# Antibody replacements at the sulfiredoxin interface

The target is sulfiredoxin from Panarthropoda: MLKTSRLIYLSRRMTSIHAGNITEVHEMPFSEIIRPFKPELDEKKVKSLMKTLSDPETADQVPPIDVLWITGREGGNYYYSFGGCHRYTAHQRLKSEFVKVKLVKSTVQDLRCYLGSSTPDLK

The starting antibody Fv, numbered sequentially along each chain: VH: EVQLVESGGGLVKPGGSLKLSCAASGFTLSDFDMSWVRQSPEKRLEWVATIGNNNGWTYYPDSVKGRFTISRDNAKNTLYLQMSSLRSDDTAIYYCTREYSPKNPKGYWGQGTILTVSS VL: DIVVTQSPKFMSTSAGDRVSITCKARQDILKFLNWYQQKPGQSPKLLIYRANKRQTGVPDRFTGSGSGTDFTLTISSVQSEDVADYFCQQEFTDYLTFGAGTKLELK

Predicted complex (target, then binder):
């Protein structure tokens, strides 16, 4: 099924993204981001990002992290991240309170492309 | 009042297993990175496990990887360390620790629980 | 693993003296170095985090400094209650490592 493939699903998401002005950059609490998959990291990249983020003159050069914004069946808000593992890890080690994100309004079905049968019942 | 209380230590034979508990109070356990750190009889400190805040990622040094498992029960606000294939050099005081945060820059350590691995 | 090396291992000093304990990392760890104090019979207690920030309740005589690979804990006027073991610890990676410790004694 074309919609069950992660690659095919992502390439066909253009219609589902358009409804929310596609992307908006926000600052959100880092603690609200749910990141299910432990990354494999290049520590040199993480260190470079930590230095860039720590300097106010260069911090804005780091692109926002893509975050899937999902509304649950009872109106709860859930924020999932799957890309940007080095940026995420840099913020985690810096213990950032807030992080620059690009919110993509998404659905539980979108989430199932990543989590499969492990997708929780989001309320 | 933040408190961390370890329990479950004791005497175990080599090759044995034991599960340590750390009861947390005064804060929500899953909001913080939580770790186990041990101190040998020679007073050397060695980190042995971490479980990440909301992401739940676990990390171990090579010395215990595959033998130790950190976990938590959020409903009981309790951290665990499951240990197996125990060796004499696992003998130590085991401390439960909470990482500092920007909002609350206090780091907390429990009083520790003693594991002795001996024939 | 990022090895951190403390010196000295032992220090004997007089009350009121200024003392310094050094921690060297094998690689650049920015400012991600913590200092712990362990008094006899007690668990370790965080003194300094992020190289130079004092934990709540830590007296002003404790100062952390340094970045990169070289870090120092300084006690500006040693008090009798400062007799303890001191440990540095890096948290630059997810694989934490501690120094071997420094025992501070009074003459």
């Amino acid at each position: 099924m074309l919609k069950t493939s992660r690659l095919i699903y992502l390439s066909r998401r253009m219609t589902s993204i358009h409804a929310g002005n596609i992307t908006e950059v926000h600052e959100m609490p880092f603690s609200e981001i749910i990141r299910p998959f432990k990354p494999e990291l290049d520590e040199k990249k993480v260190k470079s990002l930590m230095k860039t983020l720590s300097d106010p003159e260069t911090a804005d050069q780091v692109p926002p992290i893509d975050v899937l914004w999902i509304t649950g069946r009872e109106g709860g808000n859930y924020y999932y991240s799957f890309g940007g593992c080095h940026r995420y890890t840099a913020h985690q080690r810096l213990k950032s309170e807030f992080v620059k994100v690009k919110l993509v309004k998404s659905t539980v079905q979108d989430l199932r492309c990543y989590l499969g049968s492990s997708t929780p019942d989001l309320k | 009042e933040v408190q961390l209380v370890e329990s479950g230590g004791g005497l175990v034979k080599p090759g044995g297993s034991l599960k340590l508990s750390c009861a947390a109070s005064g804060f929500t356990l899953s909001d913080f990175d939580m770790s186990w750190v041990r101190q040998s009889p020679e007073k050397r400190l060695e980190w042995v496990a971490t479980i990440g805040n909301n992401n739940g990622w676990t990390y171990y040094p090579d010395s215990v990887k595959g033998r130790f498992t950190i976990s938590r029960d959020n409903a009981k606000n309790t951290l665990y360390l499951q240990m197996s294939s125990l060796r004499s050099d696992d003998t130590a005081i085991y401390y439960c620790t909470r990482e500092y945060s920007p909002k609350n820059p206090k780091g907390y350590w429990g009083q520790g629980t003693i594991l002795t691995v001996s024939s | 693993d990022i090895v951190v090396t403390q010196s000295p291992k032992f220090m004997s000093t007089s009350a009121g003296d200024r003392v310094s304990i050094t921690c060297k990392a094998r690689q650049d760890i920015l400012k991600f170095l913590n200092w712990y104090q362990q008094k006899p019979g007690q668990s370790p207690k965080l003194l300094i985090y992020r190289a130079n920030k004092r934990q709540t309740g830590v007296p002003d005589r404790f100062t952390g400094s340094g970045s990169g690979t070289d870090f120092t804990l300084t006690i500006s006027s040693v008090q009798s209650e400062d007799v303890a073991d001191y440990f540095c610890q890096q948290e630059f990676t997810d694989y934490l490592t501690f120094g071997a410790g420094t025992k501070l004694e009074l003459k």

All structures and binding outcomes here come from computation, and none has been measured.

## The loops facing the target's Lys95 and Met50

Step 1. Would you expect heavy Y100V to loosen the antibody's hold on the target?

Prediction: Yes, sharply. Heavy Tyr100 in CDR3 rests against target Lys95, while the valine variant has no reliable docked position. Valine may be too short to cover the lysine's hydrocarbon stem. The starting design remains the parent sequence.

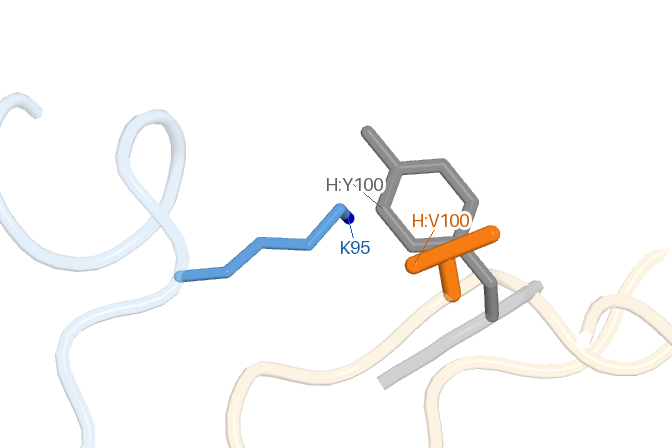
Heavy Y100V beside target Lys95, with the old side chain gray, the new one orange and target residues blue. The close-ups each come from a single predicted structure, whose polar contacts are dashed; the description keeps to bonds found in a majority of the models.

Step 2. How would you characterise the effect of light L30I/F92Y?

Prediction: Very unfavourable. Light Leu30 in CDR1 lies against target Met50 and Lys51. Light Phe92 in CDR3 covers target Lys47 and Met50, and its backbone hydrogen-bonds to target Arg93. The variant finds no convincing placement. Either the shifted branch or the added hydroxyl could disturb this nonpolar packing.

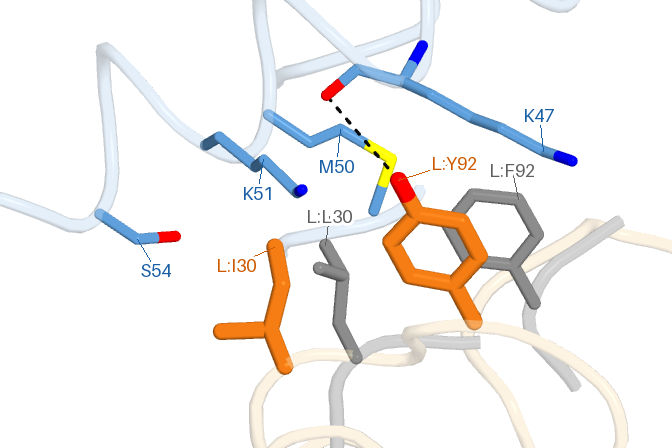
Light L30I/F92Y with target Lys47, Met50, Lys51 and Ser54.

Step 3. Would you keep the heavy N54Y/K103Y variant or drop it?

Prediction: Drop it, as binding suffers badly. Heavy Asn54 in CDR2 only grazes target Ser31, and heavy Lys103 in CDR3 just reaches target Glu97. With two tyrosines, the complex no longer settles. Such faint contacts do little to explain so large a loss.

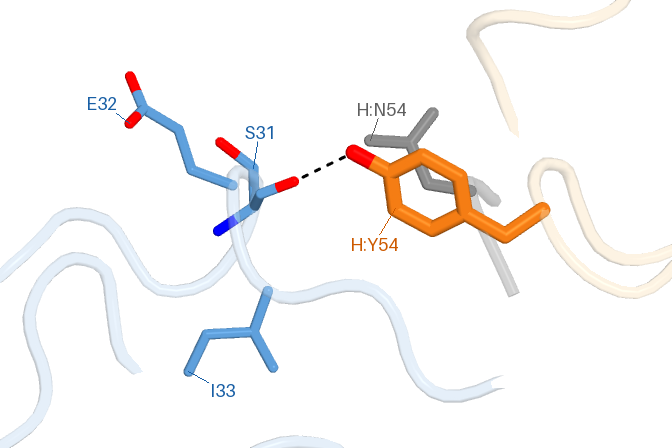
Heavy N54Y near target Ser31, Glu32 and Ile33.

Step 4. How does light L30W/F32W change predicted binding?

Prediction: It erodes it severely. Light Phe32 in CDR1 sits against target Met50 and Leu94, sharing the methionine with light Leu30. The variant has no dependable binding mode, perhaps because two tryptophans overcrowd the patch.

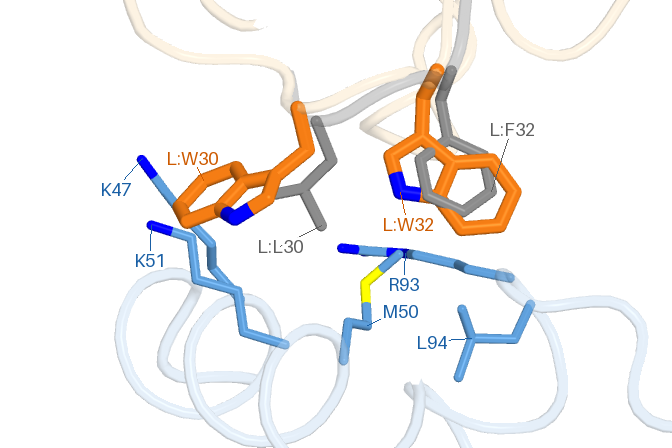
Light L30W/F32W, laid onto the parent's pose, with target Lys47, Met50, Lys51, Arg93 and Leu94.

Step 5. Is light F32Y expected to keep, gain or lose binding?

Prediction: It is likely to lose a great deal. The phenylalanine's packing against target Met50 and Leu94 gives way to an uncertain pose. Only a hydroxyl is added, which suggests that this greasy spot lacks either the room or a hydrogen-bond partner for it.

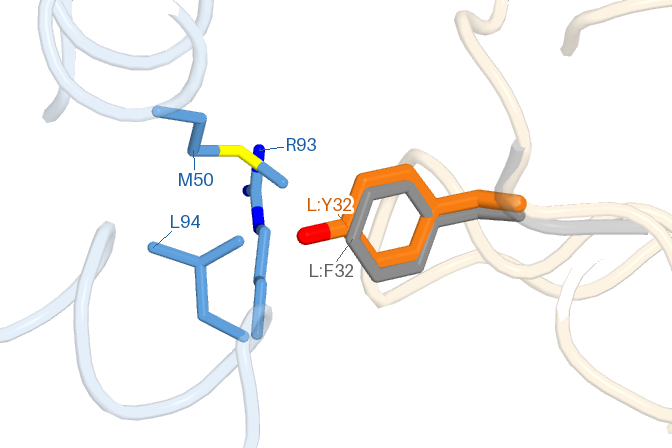
Light F32Y, laid onto the parent's pose, with target Met50, Arg93 and Leu94.

## Heavy CDR2 and the surrounding loops

Step 6. What happens if we go with heavy W57E/T58Q?

Prediction: Binding gets much weaker. Heavy Trp57 in CDR2 nestles among target Arg35, Phe37, Lys38, Pro39 and Tyr88, and hydrogen-bonds to the Arg35 backbone. Heavy Thr58 bonds to target Lys38 through its own backbone. The variant fails to dock convincingly. Glutamate might seem suited to the basic neighbours, but it probably cannot replace the broad ring, although the glutamine may also contribute.

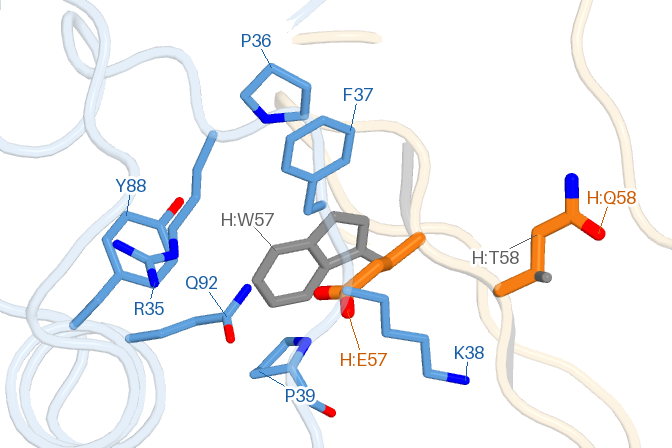
Heavy W57E/T58Q, laid onto the parent's pose, with target Arg35 through Pro39, Tyr88 and Gln92.

Step 7. Would you expect heavy P102M to weaken the antibody's grip?

Prediction: No, it tightens it. Proline and methionine at this CDR3 position both lean on target Lys95, so the contacts alone do not explain the gain. The longer, flexible methionine may fit the lysine's stem more closely. This variant becomes the parent sequence.

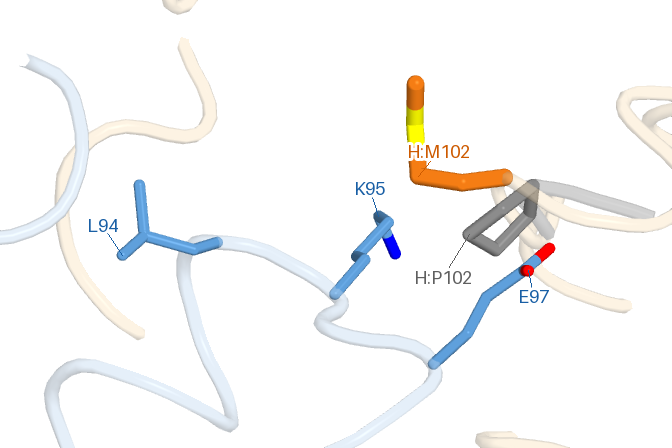
Heavy P102M with target Leu94, Lys95 and Glu97.

Step 8. What is the effect of light R50I/F92Y?

Prediction: Strongly unfavourable. Light Arg50 in CDR2 hydrogen-bonds to the backbone of target Arg93 and Leu94 and lies against Leu94, while light Phe92 covers target Lys47 and Met50. No stable placement emerges for the variant. Isoleucine's side chain cannot make those bonds, but F92Y also appears in step 2, so either replacement could be responsible.

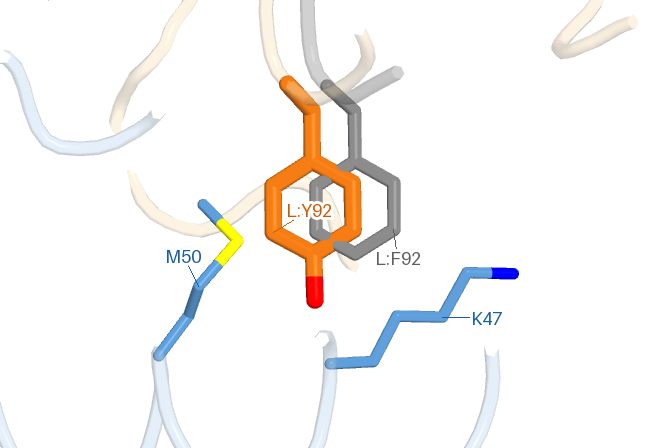
Light F92Y with target Lys47 and Met50.

Step 9. Would you keep or drop heavy W57Y with light F92L?

Prediction: Drop it, since binding falls steeply. Heavy Trp57 fills the site between the target's Arg35 to Pro39 loop and Tyr88, and light Phe92 spans target Lys47 and Met50. With both side chains smaller, the pose becomes unreliable. Lost packing area at one or both sites is a plausible cause.

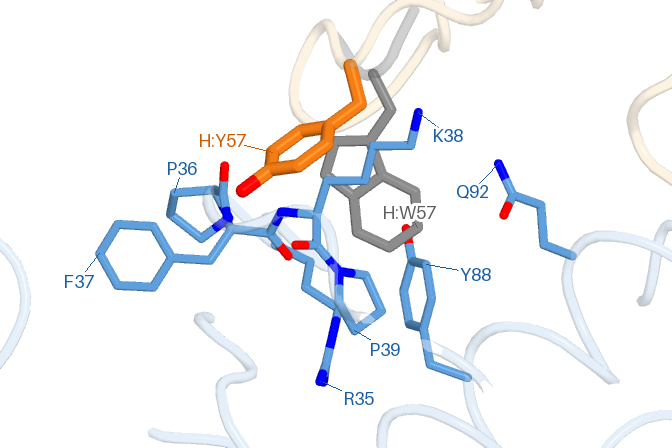
Heavy W57Y, laid onto the parent's pose, with target Arg35 through Pro39, Tyr88 and Gln92.

Step 10. Briefly, what does heavy G52I with light Y95V do?

Prediction: It boosts binding greatly. Heavy Gly52 in CDR2 has no lasting target contact, whereas isoleucine reaches target Gln92. Nearby, heavy Asn54 now meets target Ser31 and hydrogen-bonds to target Tyr88, though light Arg50 loses its bond to the target's Arg93 backbone.

Neither tyrosine nor valine at light position 95, in CDR3, steadily touches the target. The isoleucine may fill a gap, but the valine could help indirectly, so the credit stays with the pair. Both enter the parent sequence.

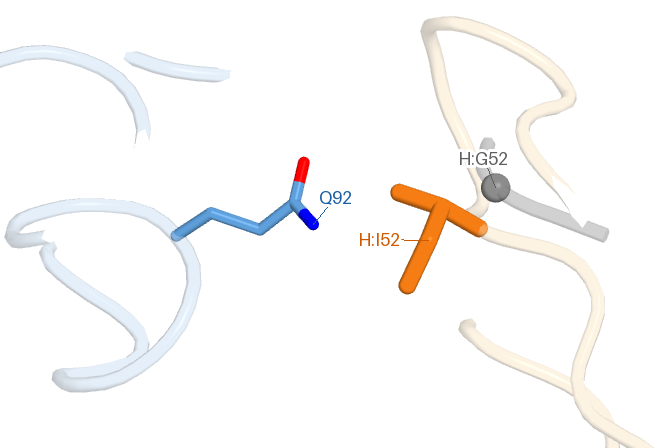
Heavy G52I beside target Gln92.

## Around the target's Arg93 and Leu94

Step 11. Should heavy Y100I with light F32L keep, gain or lose binding?

Prediction: It is likely to keep about the same. Heavy Ile100 still rests on target Lys95 but lacks the backbone hydrogen bond that Tyr100 makes to it in the parent sequence. Light Leu32 only brushes target Met50, Arg93 and Leu94, where phenylalanine packs against Met50 and Leu94. A new salt bridge from heavy Asp33 to target Lys95 may compensate.

So heavy position 100 can do without a ring in this setting, despite the valine result in step 1. The parent sequence is unchanged.

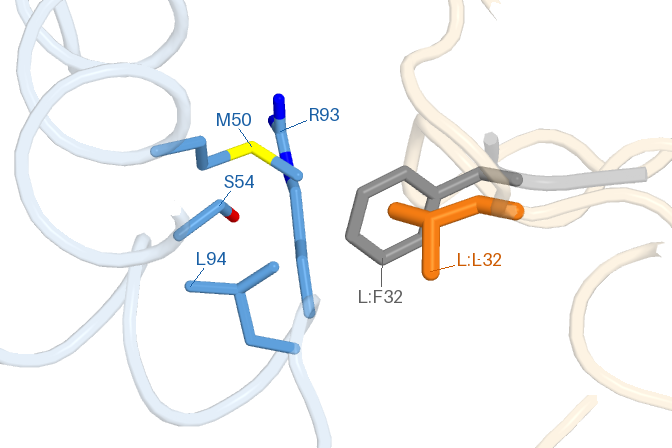
Light F32L with target Met50, Ser54, Arg93 and Leu94.

Step 12. What happens if we choose light D94T?

Prediction: Binding gets weaker. Light Asp94 in CDR3 forms a salt bridge with target Arg93, and threonine offers only a neutral hydrogen bond. Heavy Asn54 also loses touch with target Ser31 and Tyr88. The negative charge seems to matter, so aspartate stays.

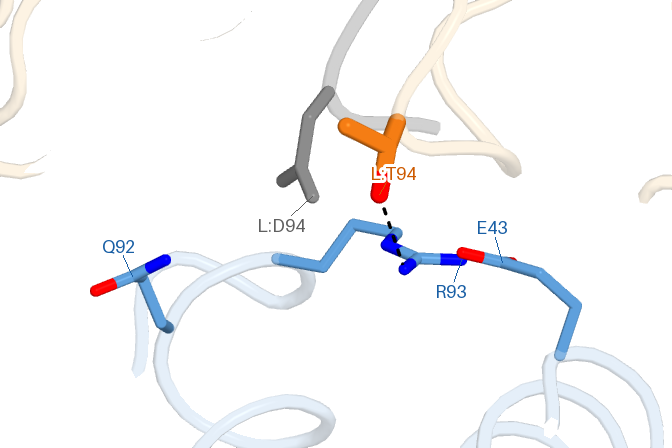
Light D94T with target Glu43, Gln92 and Arg93.

Step 13. Would you expect light F32M/F92W to loosen the hold?

Prediction: No, it strengthens it. Light Met32 keeps the phenylalanine's contact with target Leu94 but gives up Met50. Light Trp92 covers target Lys47 and Met50, as Phe92 does. A larger ring beside a more pliable neighbour may fit this helix face better, though their contributions cannot be separated. The pair joins the parent sequence.

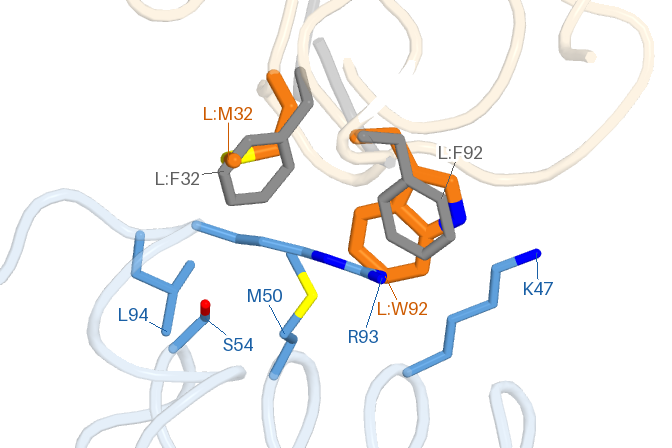
Light F32M/F92W with target Lys47, Met50, Ser54, Arg93 and Leu94.

Step 14. How would you describe the effect of light R50N/D94S?

Prediction: Unfavourable, by a wide margin. Light Arg50 lies against target Leu94 and bonds to its backbone, while the shorter asparagine makes no sustained contact. Light Ser94 escapes the aspartate's like-charge neighbour, target Glu43, but forfeits the Arg93 salt bridge and scarcely reaches either residue. Heavy Asn54 also leaves target Ser31.

Light Met32 gains packing with target Met50 and Arg93, and the light Trp92 backbone bonds to that arginine, but these apparently cannot make up the loss.

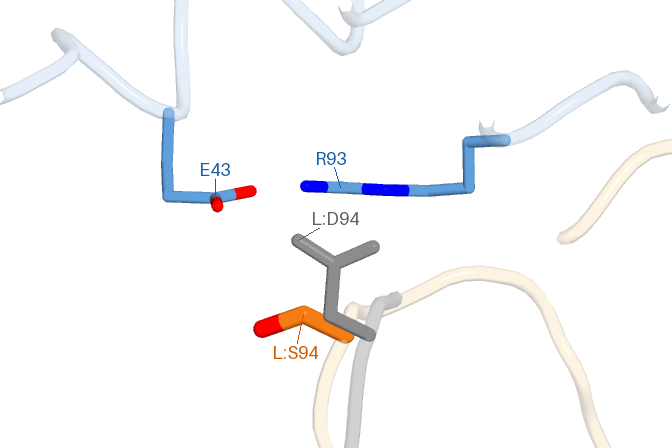
Light D94S with target Glu43 and Arg93.

## The target's Tyr88, Gln92 and the wider rim

Step 15. Is heavy N55S one to keep or drop?

Prediction: Drop it, because binding suffers. Heavy Asn55 in CDR2 hydrogen-bonds to target Tyr88 and Gln92. Serine merely skims those residues and target Arg35. It is still polar, but probably too short to bridge the amide's partners.

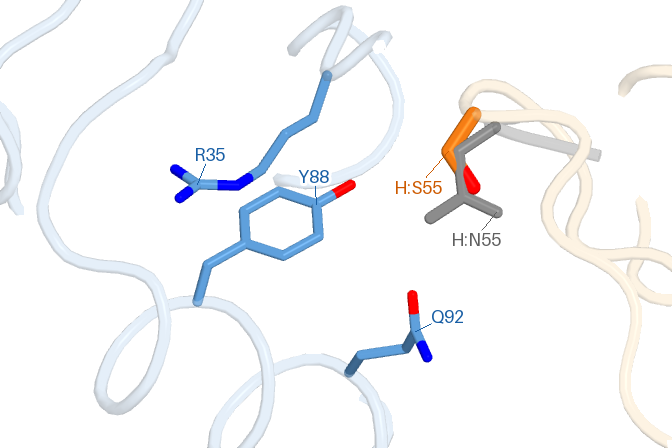
Heavy N55S with target Arg35, Tyr88 and Gln92.

Step 16. In short, how does heavy T58Y with light L30V change things?

Prediction: It erodes binding. Heavy position 58 keeps its backbone bond to target Lys38, which needs no particular side chain. Light Val30 loses the leucine's packing on target Lys51 and only grazes target Ser54. Heavy Asn54 also lets go of target Ser31 and Tyr88, and light Asp94 packs less against target Arg93. Valine's shorter reach may be the cause, but the tyrosine cannot be ruled out.

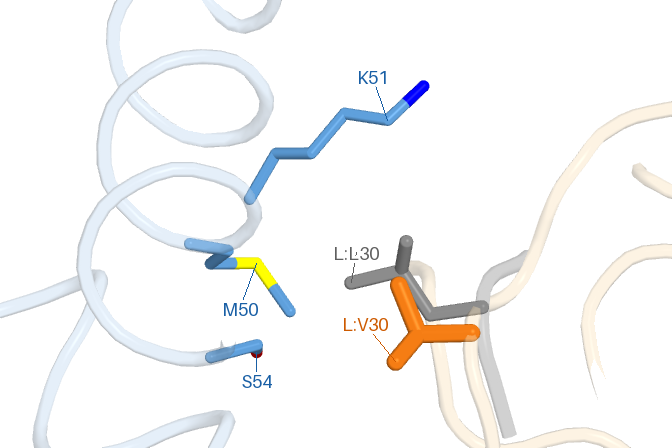
Light L30V with target Met50, Lys51 and Ser54.

Step 17. Is heavy M102Y with light D94Y likely to keep, gain or lose binding?

Prediction: It is likely to lose heavily. Heavy Met102 touches target Lys95 and Glu97, while tyrosine keeps only Glu97. Light Tyr94 lies against target Thr89 and Arg93 and hydrogen-bonds to target Gln92, but cannot form the salt bridge. Heavy Asn54 loses target Ser31 and Tyr88, and heavy Asn55 loses its bond to target Gln92. The new ring contacts seem a poor trade for these interactions.

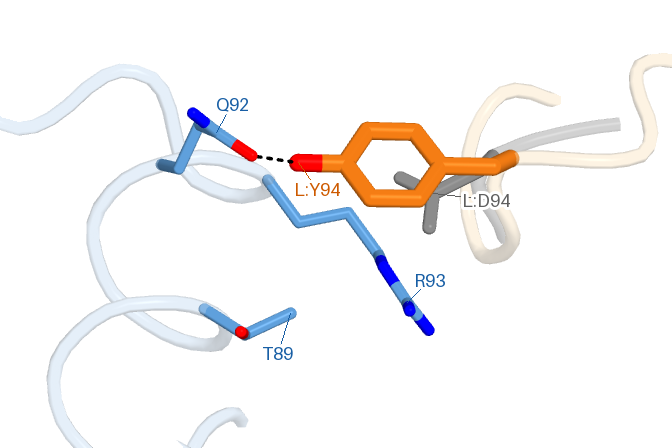
Light D94Y with target Thr89, Gln92 and Arg93.

## What sulfiredoxin wants from a binder

The best design, from step 13, carries heavy G52I/P102M and light F32M/F92W/Y95V. It has a confidently modelled interface and is predicted to bind far better than the starting antibody.

Its sequence: VH: EVQLVESGGGLVKPGGSLKLSCAASGFTLSDFDMSWVRQSPEKRLEWVATIINNNGWTYYPDSVKGRFTISRDNAKNTLYLQMSSLRSDDTAIYYCTREYSMKNPKGYWGQGTILTVSS VL: DIVVTQSPKFMSTSAGDRVSITCKARQDILKMLNWYQQKPGQSPKLLIYRANKRQTGVPDRFTGSGSGTDFTLTISSVQSEDVADYFCQQEWTDVLTFGAGTKLELK

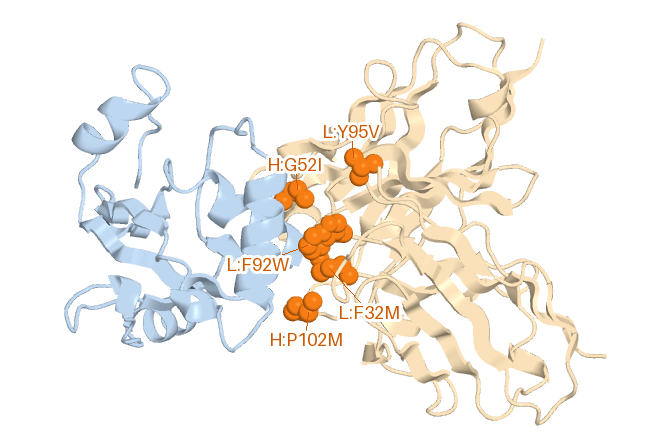
The final complex, with the target pale blue, the antibody pale orange and side chains that differ from the start as orange spheres.

On the heavy chain, the predictions favor a broad ring, Trp57, against the target's Arg35 to Pro39 loop. Beside it, Ile52 packs on target Gln92, Asn54 bonds to target Tyr88, and Asn55 reaches both. Target Lys95 suits nonpolar cover from heavy Tyr100 and Met102, with heavy Asp33 meeting its charge.

On the light chain, they favor nonpolar side chains along the target helices: Leu30 on Lys51, Trp92 on Lys47 and Met50, and Met32 on Leu94. Light Arg50 reaches the target's Leu94 backbone, and light Asp94 pairs with target Arg93.

The predictions argue against a hydroxyl on the ring at light position 32, a neutral residue at light 94, and shortening heavy Asn55 to serine or heavy Tyr100 to valine. Replacing heavy Trp57, light Leu30 or light Arg50 also looks risky, though that evidence comes only from paired replacements.